# A nanobody on the helices of an HTH psq-type protein

The surface this nanobody covered was mostly helical, with greasy side chains set among amides and charges. It belongs to an HTH psq-type domain-containing protein from Aromia moschata, and the sequence used may be just one domain. All structures and binding outcomes here were computed, not measured.

Target: MSGAKERVMQRKDPAKRLTLEQKLYLINHAKNGVKNVELCKMYNICKSSVAEILGKKEIYLSEVEKKTKIEWTD

Starting nanobody: QVQLVESGGGLVQAGGSLRLSCAASGSTFSISVMGWYRQAPGKERELVAAIYSADGSTYYADSVKGRFTISRDNAKNTVYLQMNSLKPEDTAVYYCAAQPGYSINNYWGQGTQVTVSS

This is the structural model for those sequences.
Amino acid sequence: MSGAKERVMQRKDPAKRLTLEQKLYLINHAKNGVKNVELCKMYNICKSSVAEILGKKEIYLSEVEKKTKIEWTD
Amino acid sequence: QVQLVESGGGLVQAGGSLRLSCAASGSTFSISVMGWYRQAPGKERELVAAIYSADGSTYYADSVKGRFTISRDNAKNTVYLQMNSLKPEDTAVYYCAAQPGYSINNYWGQGTQVTVSS
């Protein structure tokens, strides 16, 4: 009845497992001309996950500020 | 304030080898990714190879897999690209890039020309 639906849904899991640094690597590579299809291969994630990460740049940069502020003040 | 100085480019016959070096100096303690891009006349710049300091993992473009090897000497803050079995289509300016941790920007070298004659 629906093996294809289950396979498609499973592609979202790898995006959740990327570290903050890996998401920033992906964004920087894209900025420098690496195409989304190659980013999918590099990180073993689907096109929608690549698009999601690229769209959340400001969220990730905010997370960086929190992390570096903690390290700085400690 | 990282400076990247590339070396090792030149003219070589097809089937030959070259080794590129990229020495990083300045505030290098936070560099998380180093790598090589290349750009041929009339083509878009492409990522050739990268090495990640966190786990030492590497990336290679499909066009260079099995022929090129990236390596890094952390003590010297230098990244190398060993290029074997060179083909005319490898002809390009090769740029070293260094990405600081928690950044979405690169420092860039000046580029070094690699020319592969048939």
């Amino acid at each position: 009845m629906s093996g294809a639906k289950e396979r498609v849904m499973q592609r979202k899991d790898p995006a959740k497992r990327l570290t903050l640094e890996q998401k920033l690597y992906l964004i920087n590579h894209a900025k420098n001309g690496v195409k989304n299809v190659e980013l999918c291969k590099m990180y073993n994630i689907c096109k929608s996950s690549v698009a999601e990460i690229l769209g959340k740049k400001e969220i990730y940069l905010s997370e960086v500020e929190k992390k570096t502020k903690i390290e700085w003040t400690d | 304030q990282v400076q990247l100085v590339e070396s090792g480019g030149g003219l070589v016959q097809a089937g030959g080898s070259l080794r590129l070096s990229c020495a990083a100096s300045g505030s290098t303690f936070s560099i998380s990714v180093m790598g090589w891009y290349r750009q041929a006349p009339g083509k878009e710049r492409e990522l050739v190879a990268a090495i990640y300091s966190a786990d030492g993992s590497t990336y290679y473009a499909d066009s260079v897999k099995g022929r090129f090897t990236i390596s890094r000497d952390n003590a010297k803050n230098t990244v190398y690209l060993q290029m074997n079995s060179l083909k005319p289509e490898d002809t390009a300016v090769y740029y070293c890039a260094a990405q600081p941790g928690y950044s979405i920007n690169n420092y860039w070298g000046q580029g070094t020309q690699v020319t592969v004659s048939s």

Numbering runs sequentially along each chain, without an antibody scheme. Each mutant was built on, and compared with, the best design so far, called the baseline.

## CDR2 and the Tyr25–His29 face

The first mutant was p.Tyr52Asp + p.Asn105Arg. The binder's Tyr52 had rested on target Tyr25 and hydrogen-bonded to His29, while its Asn105 bonded to target Lys31. Binding was predicted to be far worse. No reliable pose emerged, though losing a ring and putting arginine near a lysine are both plausible costs.

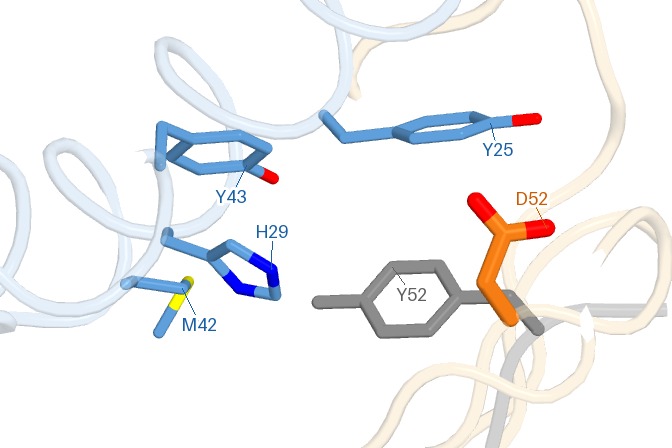
The p.Tyr52Asp site with target Tyr25, His29 and Met42, showing the old side chain in gray, the new in orange and target residues in blue. In every panel, a dashed line is a polar contact in that particular model; the description keeps to bonds found in a majority of the models.

In p.Tyr52Phe + p.Tyr59Thr, Tyr52 changed along with Tyr59, which had lain against target Met42. The modelled interface deteriorated sharply. The nanobody could not be placed with confidence, so a retained ring at 52 was not enough in this pairing.

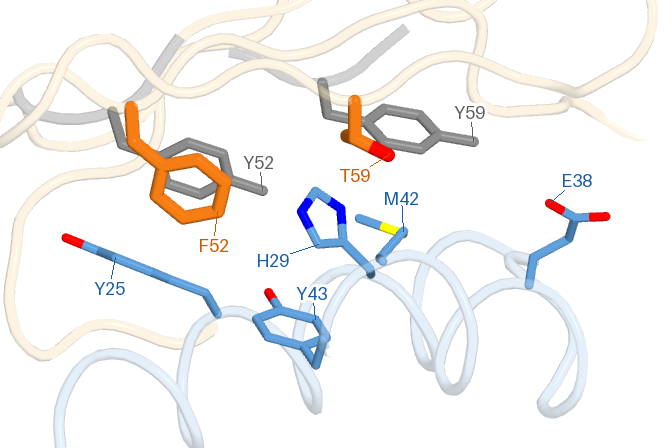
Substitutions p.Tyr52Phe + p.Tyr59Thr near target Tyr25, His29 and Met42.

## CDR3, from Glu21 to Lys31

The binder's Ile104 nestled among target Leu24, Ile27, Lys57 and Leu61, its backbone bonded to Lys31. The substitution p.Ile104Leu was predicted to weaken binding. Leucine kept the same partners, so the contacts offered no explanation; isoleucine's branching may simply fit better.

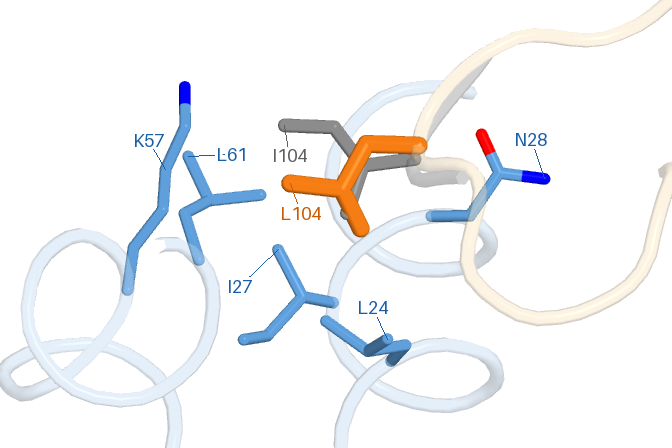
Substitution p.Ile104Leu among target Leu24, Ile27, Lys57 and Leu61.

Next, p.Tyr102His + p.Ile104Met altered that residue and Tyr102, which had spanned target Leu20, Glu21, Leu24, Val64 and Lys67. The pair was expected to reduce affinity. Methionine kept isoleucine's contacts, while histidine bonded to Glu21 but lost both leucines and Lys67, perhaps covering too little of the patch.

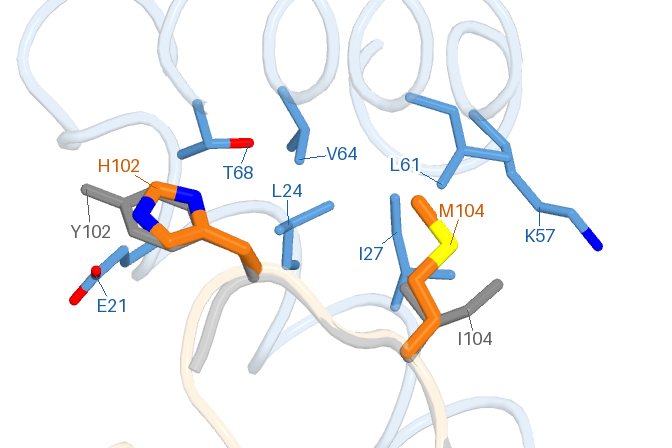
Substitutions p.Tyr102His + p.Ile104Met with target Glu21, Leu24, Ile27 and Val64.

With p.Gly101Arg, a binder position lacking any steady contact acquired a side chain. This mutant was predicted to bind better and became the baseline. Arginine lay against target Glu21 and formed a salt bridge with it, the likely source of the gain.

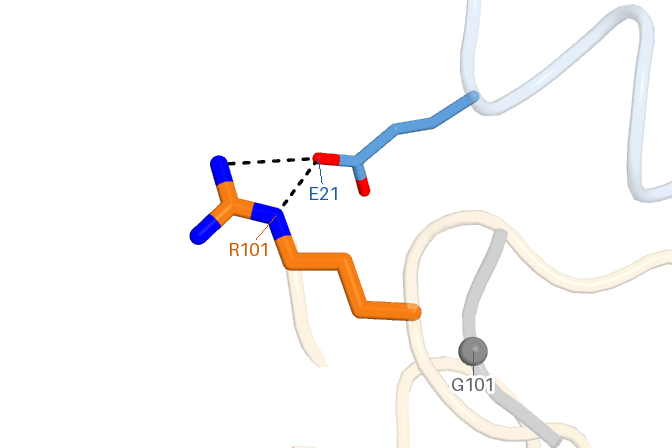
Substitution p.Gly101Arg beside target Glu21.

The mutant p.Arg101Leu + p.Asn105Gly replaced the binder's partners for target Glu21 and Lys31. It was predicted to diminish binding. Leucine only grazed Glu21, Gly105 bonded through its backbone to target Asn28, and binder Ile104 lost its bond to Lys31. New contacts apparently could not repay these polar losses.

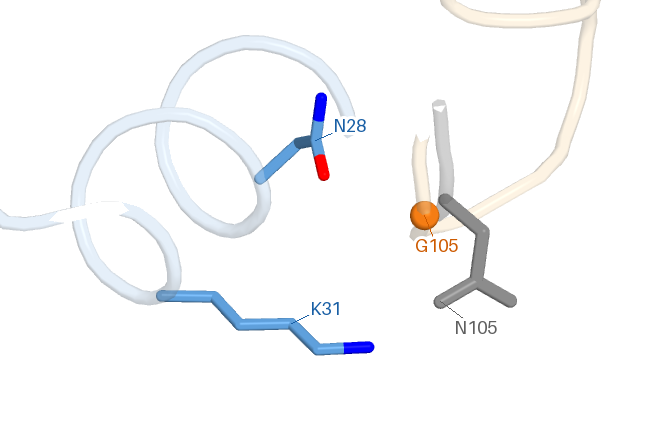
Substitution p.Asn105Gly near target Asn28 and Lys31.

In p.Val33Ile + p.Arg101Tyr, the salt-bridging arginine changed together with CDR1's Val33, which had touched target Tyr25. Predicted binding weakened greatly. Isoleucine still met Tyr25, and tyrosine leaned on Glu21 without a charge to offer. The missing bridge probably mattered, though the bulkier isoleucine may have too.

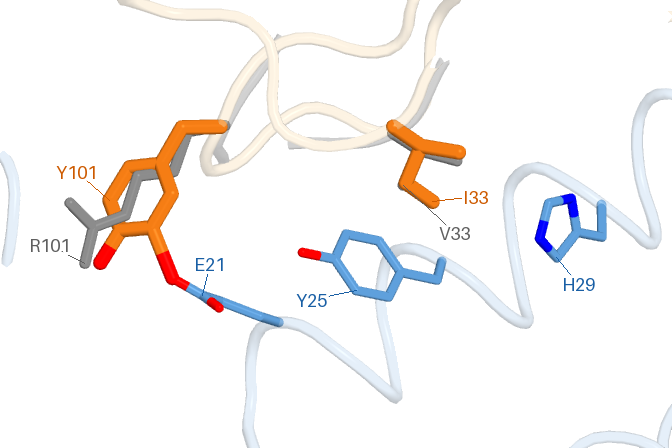
Substitutions p.Val33Ile + p.Arg101Tyr with target Glu21, Tyr25 and His29.

Then came p.Gln99Tyr + p.Asn105Leu. Binder Gln99 had packed against target Tyr25 and Asn28 and bonded to Asn28 and the Leu24 backbone; Asn105 held target Lys31. The modelled interface deteriorated badly. Tyr99 bonded to target His29 and Asn32, Leu105 made only glancing contact, and binder Asn106 let go of Asn28. The larger ring may have disturbed this polar network.

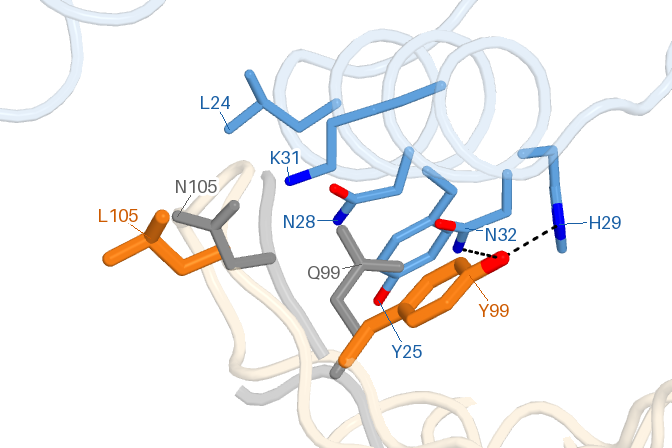
Substitutions p.Gln99Tyr + p.Asn105Leu around target Asn28, His29, Lys31 and Asn32.

## The Met42 and Leu24 patches

The mutant p.Tyr59Lys + p.Ile104Thr involved both patches. In this baseline, binder Tyr59 covered target Met42 and bonded to Glu38, while Ile104 sat by target Leu24 and Ile27. A large drop in affinity was expected. There was no trustworthy pose, but both replacements were more polar, which could suit these greasy spots poorly.

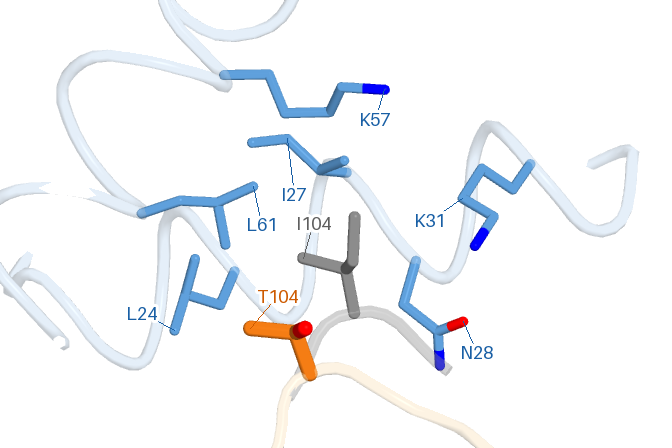
Substitution p.Ile104Thr, laid onto the earlier design's pose, with target Leu24, Ile27, Lys57 and Leu61.

For p.Ser103Met + p.Ile104Ser, that isoleucine changed alongside Ser103, which had just brushed target Leu24. The result was predicted to bind much worse. Methionine hardly engaged Leu24 either, and Ser104 kept only the backbone bond to target Lys31, suggesting that the lost hydrophobic packing was costly.

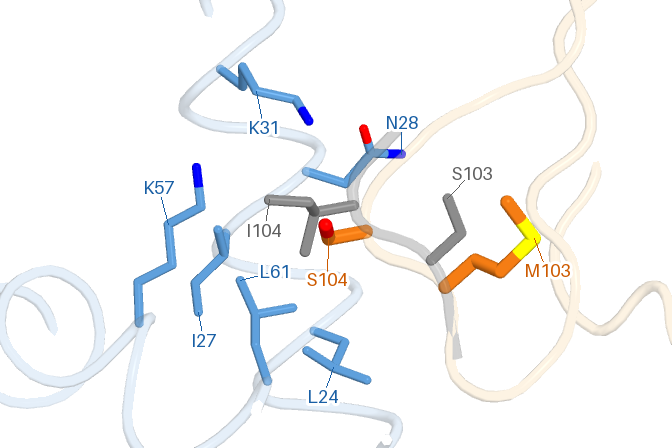
Substitutions p.Ser103Met + p.Ile104Ser near target Leu24, Ile27 and Lys31.

Two binder tyrosines were exchanged in p.Tyr59Gly + p.Tyr102Ile, the first from target Glu38 and Met42, the second from target Glu21, Val64 and Lys67. This was predicted to diminish binding severely. The complex was too uncertain to read, though losing two broad rings is a plausible cause.

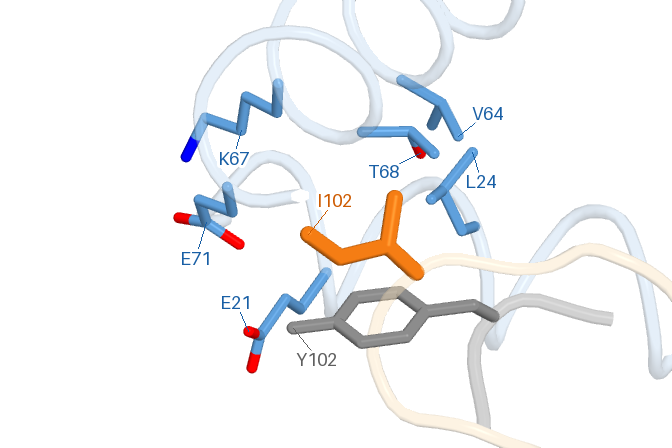
Substitution p.Tyr102Ile with target Glu21, Leu24, Val64 and Lys67.

## Around Tyr25 and Asn28

The mutant p.Val33Leu + p.Tyr52Leu changed two binder residues resting on target Tyr25, with Tyr52 also bonded to His29. Modelled binding was far worse. Leu33 touched Tyr25 and His29, but Leu52 met target Met42 instead. Aliphatic contact seemingly could not replace the ring and its hydrogen bond.

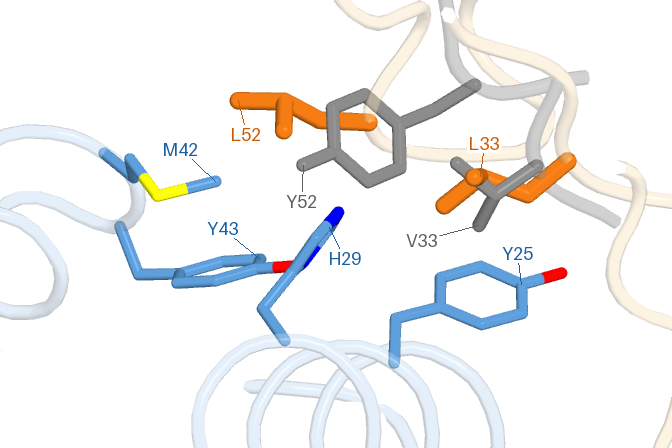
Substitutions p.Val33Leu + p.Tyr52Leu, with the old binder laid onto the new pose, near target Tyr25, His29 and Met42.

On its own, p.Gln99Ile replaced the glutamine bonded to target Asn28 and the Leu24 backbone. Predicted binding was essentially unchanged, and the baseline stayed. Isoleucine still packed against target Tyr25 and Asn28, so those hydrogen bonds appeared dispensable.

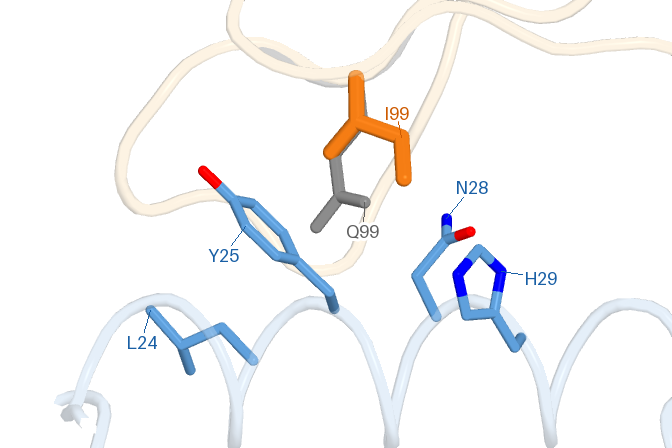
Substitution p.Gln99Ile beside target Leu24, Tyr25 and Asn28.

Binder Asn106 also bonded to target Asn28, and p.Asn106Gly removed its side chain. This was expected to reduce affinity drastically. Glycine scarcely reached Asn28, binder Gln99 lost its own bond there, and Ile104's backbone switched from target Lys31 to Asn28. The asparagine may help hold the loop in register.

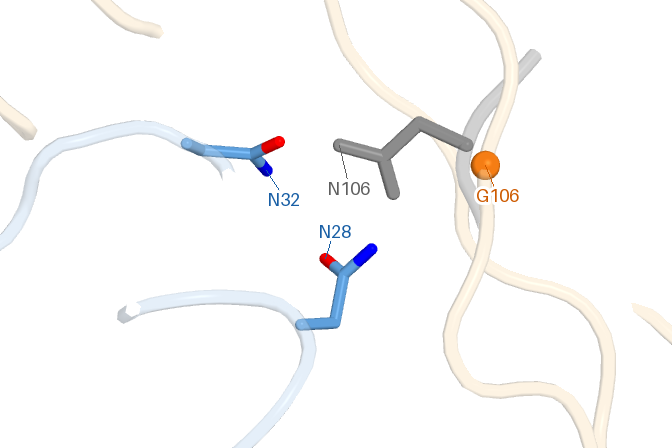
Substitution p.Asn106Gly near target Asn28 and Asn32.

In p.Tyr52Asp + p.Tyr59Ile, CDR2 gave up the rings facing target Tyr25 and His29, and Glu38 and Met42. The modelled interface deteriorated greatly. Both replacements merely skimmed the target, probably too short to bridge the gap.

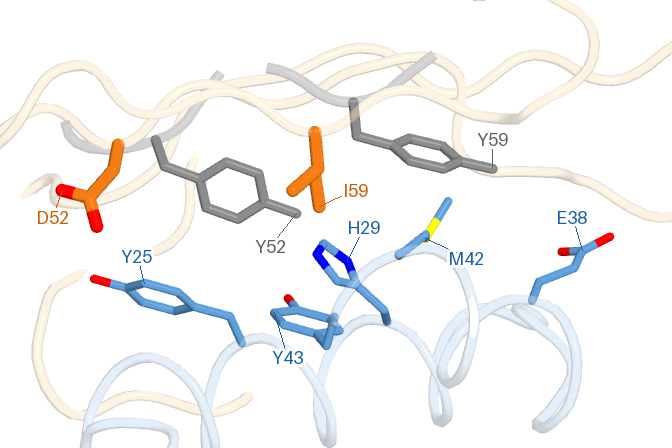
Substitutions p.Tyr52Asp + p.Tyr59Ile with target Tyr25, His29, Glu38 and Met42.

## Glu21 and the helix beyond it

The mutant p.Arg101Tyr + p.Tyr102Glu changed the arginine paired with target Glu21 and the ring lying across Glu21, Val64 and Lys67. It was predicted to bind worse. Tyr101 touched Glu21, and Glu102 formed a salt bridge with Lys67 but sat near Glu21's like charge. Repulsion and the lost arginine bridge likely outweighed the new pairing.

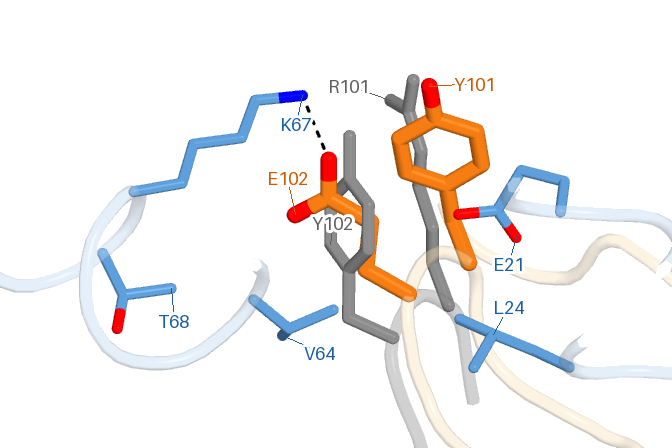
Substitutions p.Arg101Tyr + p.Tyr102Glu with target Glu21, Val64 and Lys67.

In p.Ser32Gly + p.Gln99Ile, both original binder residues had touched target Tyr25, and Gln99 had bonded to Asn28. The pair was predicted to strengthen binding and became the baseline. Gly32 had little contact with Tyr25, Ile99 packed against Tyr25 and Asn28, and binder Tyr102 gained contact with target Leu20 and a bond to Glu21. Since p.Gln99Ile alone had been neutral, glycine probably contributed, by itself or with isoleucine, perhaps by letting the loops settle.

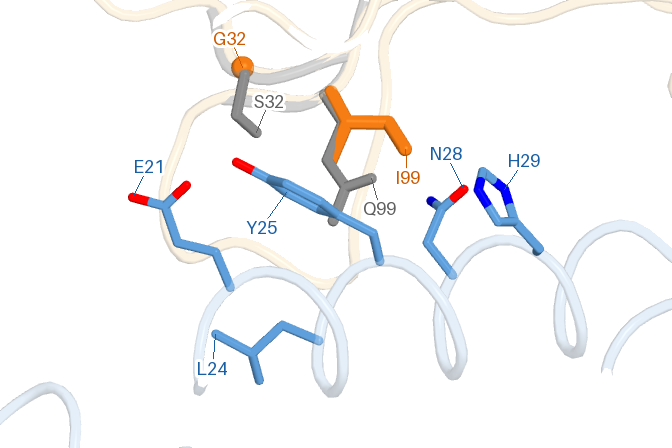
Substitutions p.Ser32Gly + p.Gln99Ile near target Glu21, Tyr25 and Asn28.

With p.Asn106Ser, a binder side chain now bonded to target Asn28 and Asn32 was shortened. Affinity was expected to fall. Serine kept both bonds, but binder Ile104 lost contact with target Leu24 and Ile27, and Tyr102 lost its Glu21 bond. The shorter reach may have pulled CDR3 out of position.

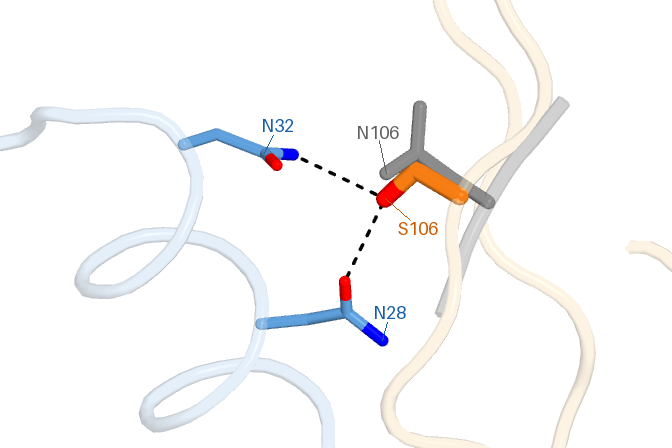
Substitution p.Asn106Ser beside target Asn28 and Asn32.

## What the target wants

The best design carried p.Ser32Gly + p.Gln99Ile + p.Gly101Arg. It was predicted to bind far better than the starting nanobody, with a confidently modelled interface.

Final nanobody: QVQLVESGGGLVQAGGSLRLSCAASGSTFSIGVMGWYRQAPGKERELVAAIYSADGSTYYADSVKGRFTISRDNAKNTVYLQMNSLKPEDTAVYYCAAIPRYSINNYWGQGTQVTVSS

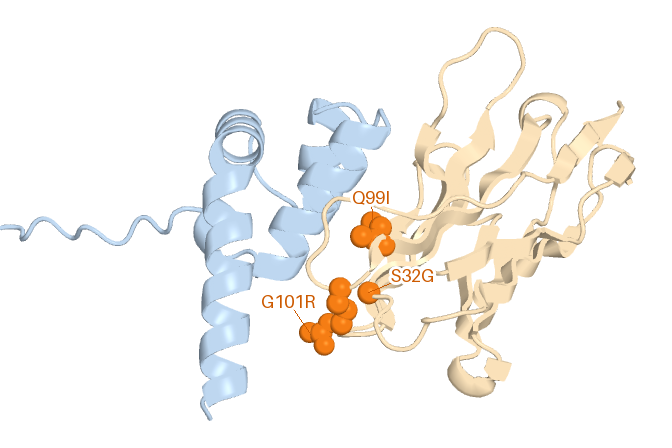
The final complex, with the target in pale blue, the binder in pale orange and side chains that differ from the start as orange spheres.

The predictions favored a CDR3 with arginine at 101 opposite target Glu21, a broad tyrosine at 102 across target Leu20, Leu24 and Val64, and isoleucine at 104 against target Leu24 and Ile27. Asparagine was preferred at 106 for target Asn28 and Asn32, and was retained at 105 for Lys31. Position 99 accepted glutamine or isoleucine, the latter doing best with glycine at 32.

Elsewhere, they favored keeping binder Val33 and Tyr52 on target Tyr25, and Tyr59 on target Met42, though these positions were only changed in double mutants. Untested framework contacts completed the interface, including salt bridges from binder Glu44 and Asp62 to target Lys35 and Lys41.

The models argued against stripping the tyrosine rings, making 104 polar, shortening 106, or placing an acid beside target Glu21. Even leucine for isoleucine at 104 carried a predicted cost, so shape appeared to matter as well as chemistry.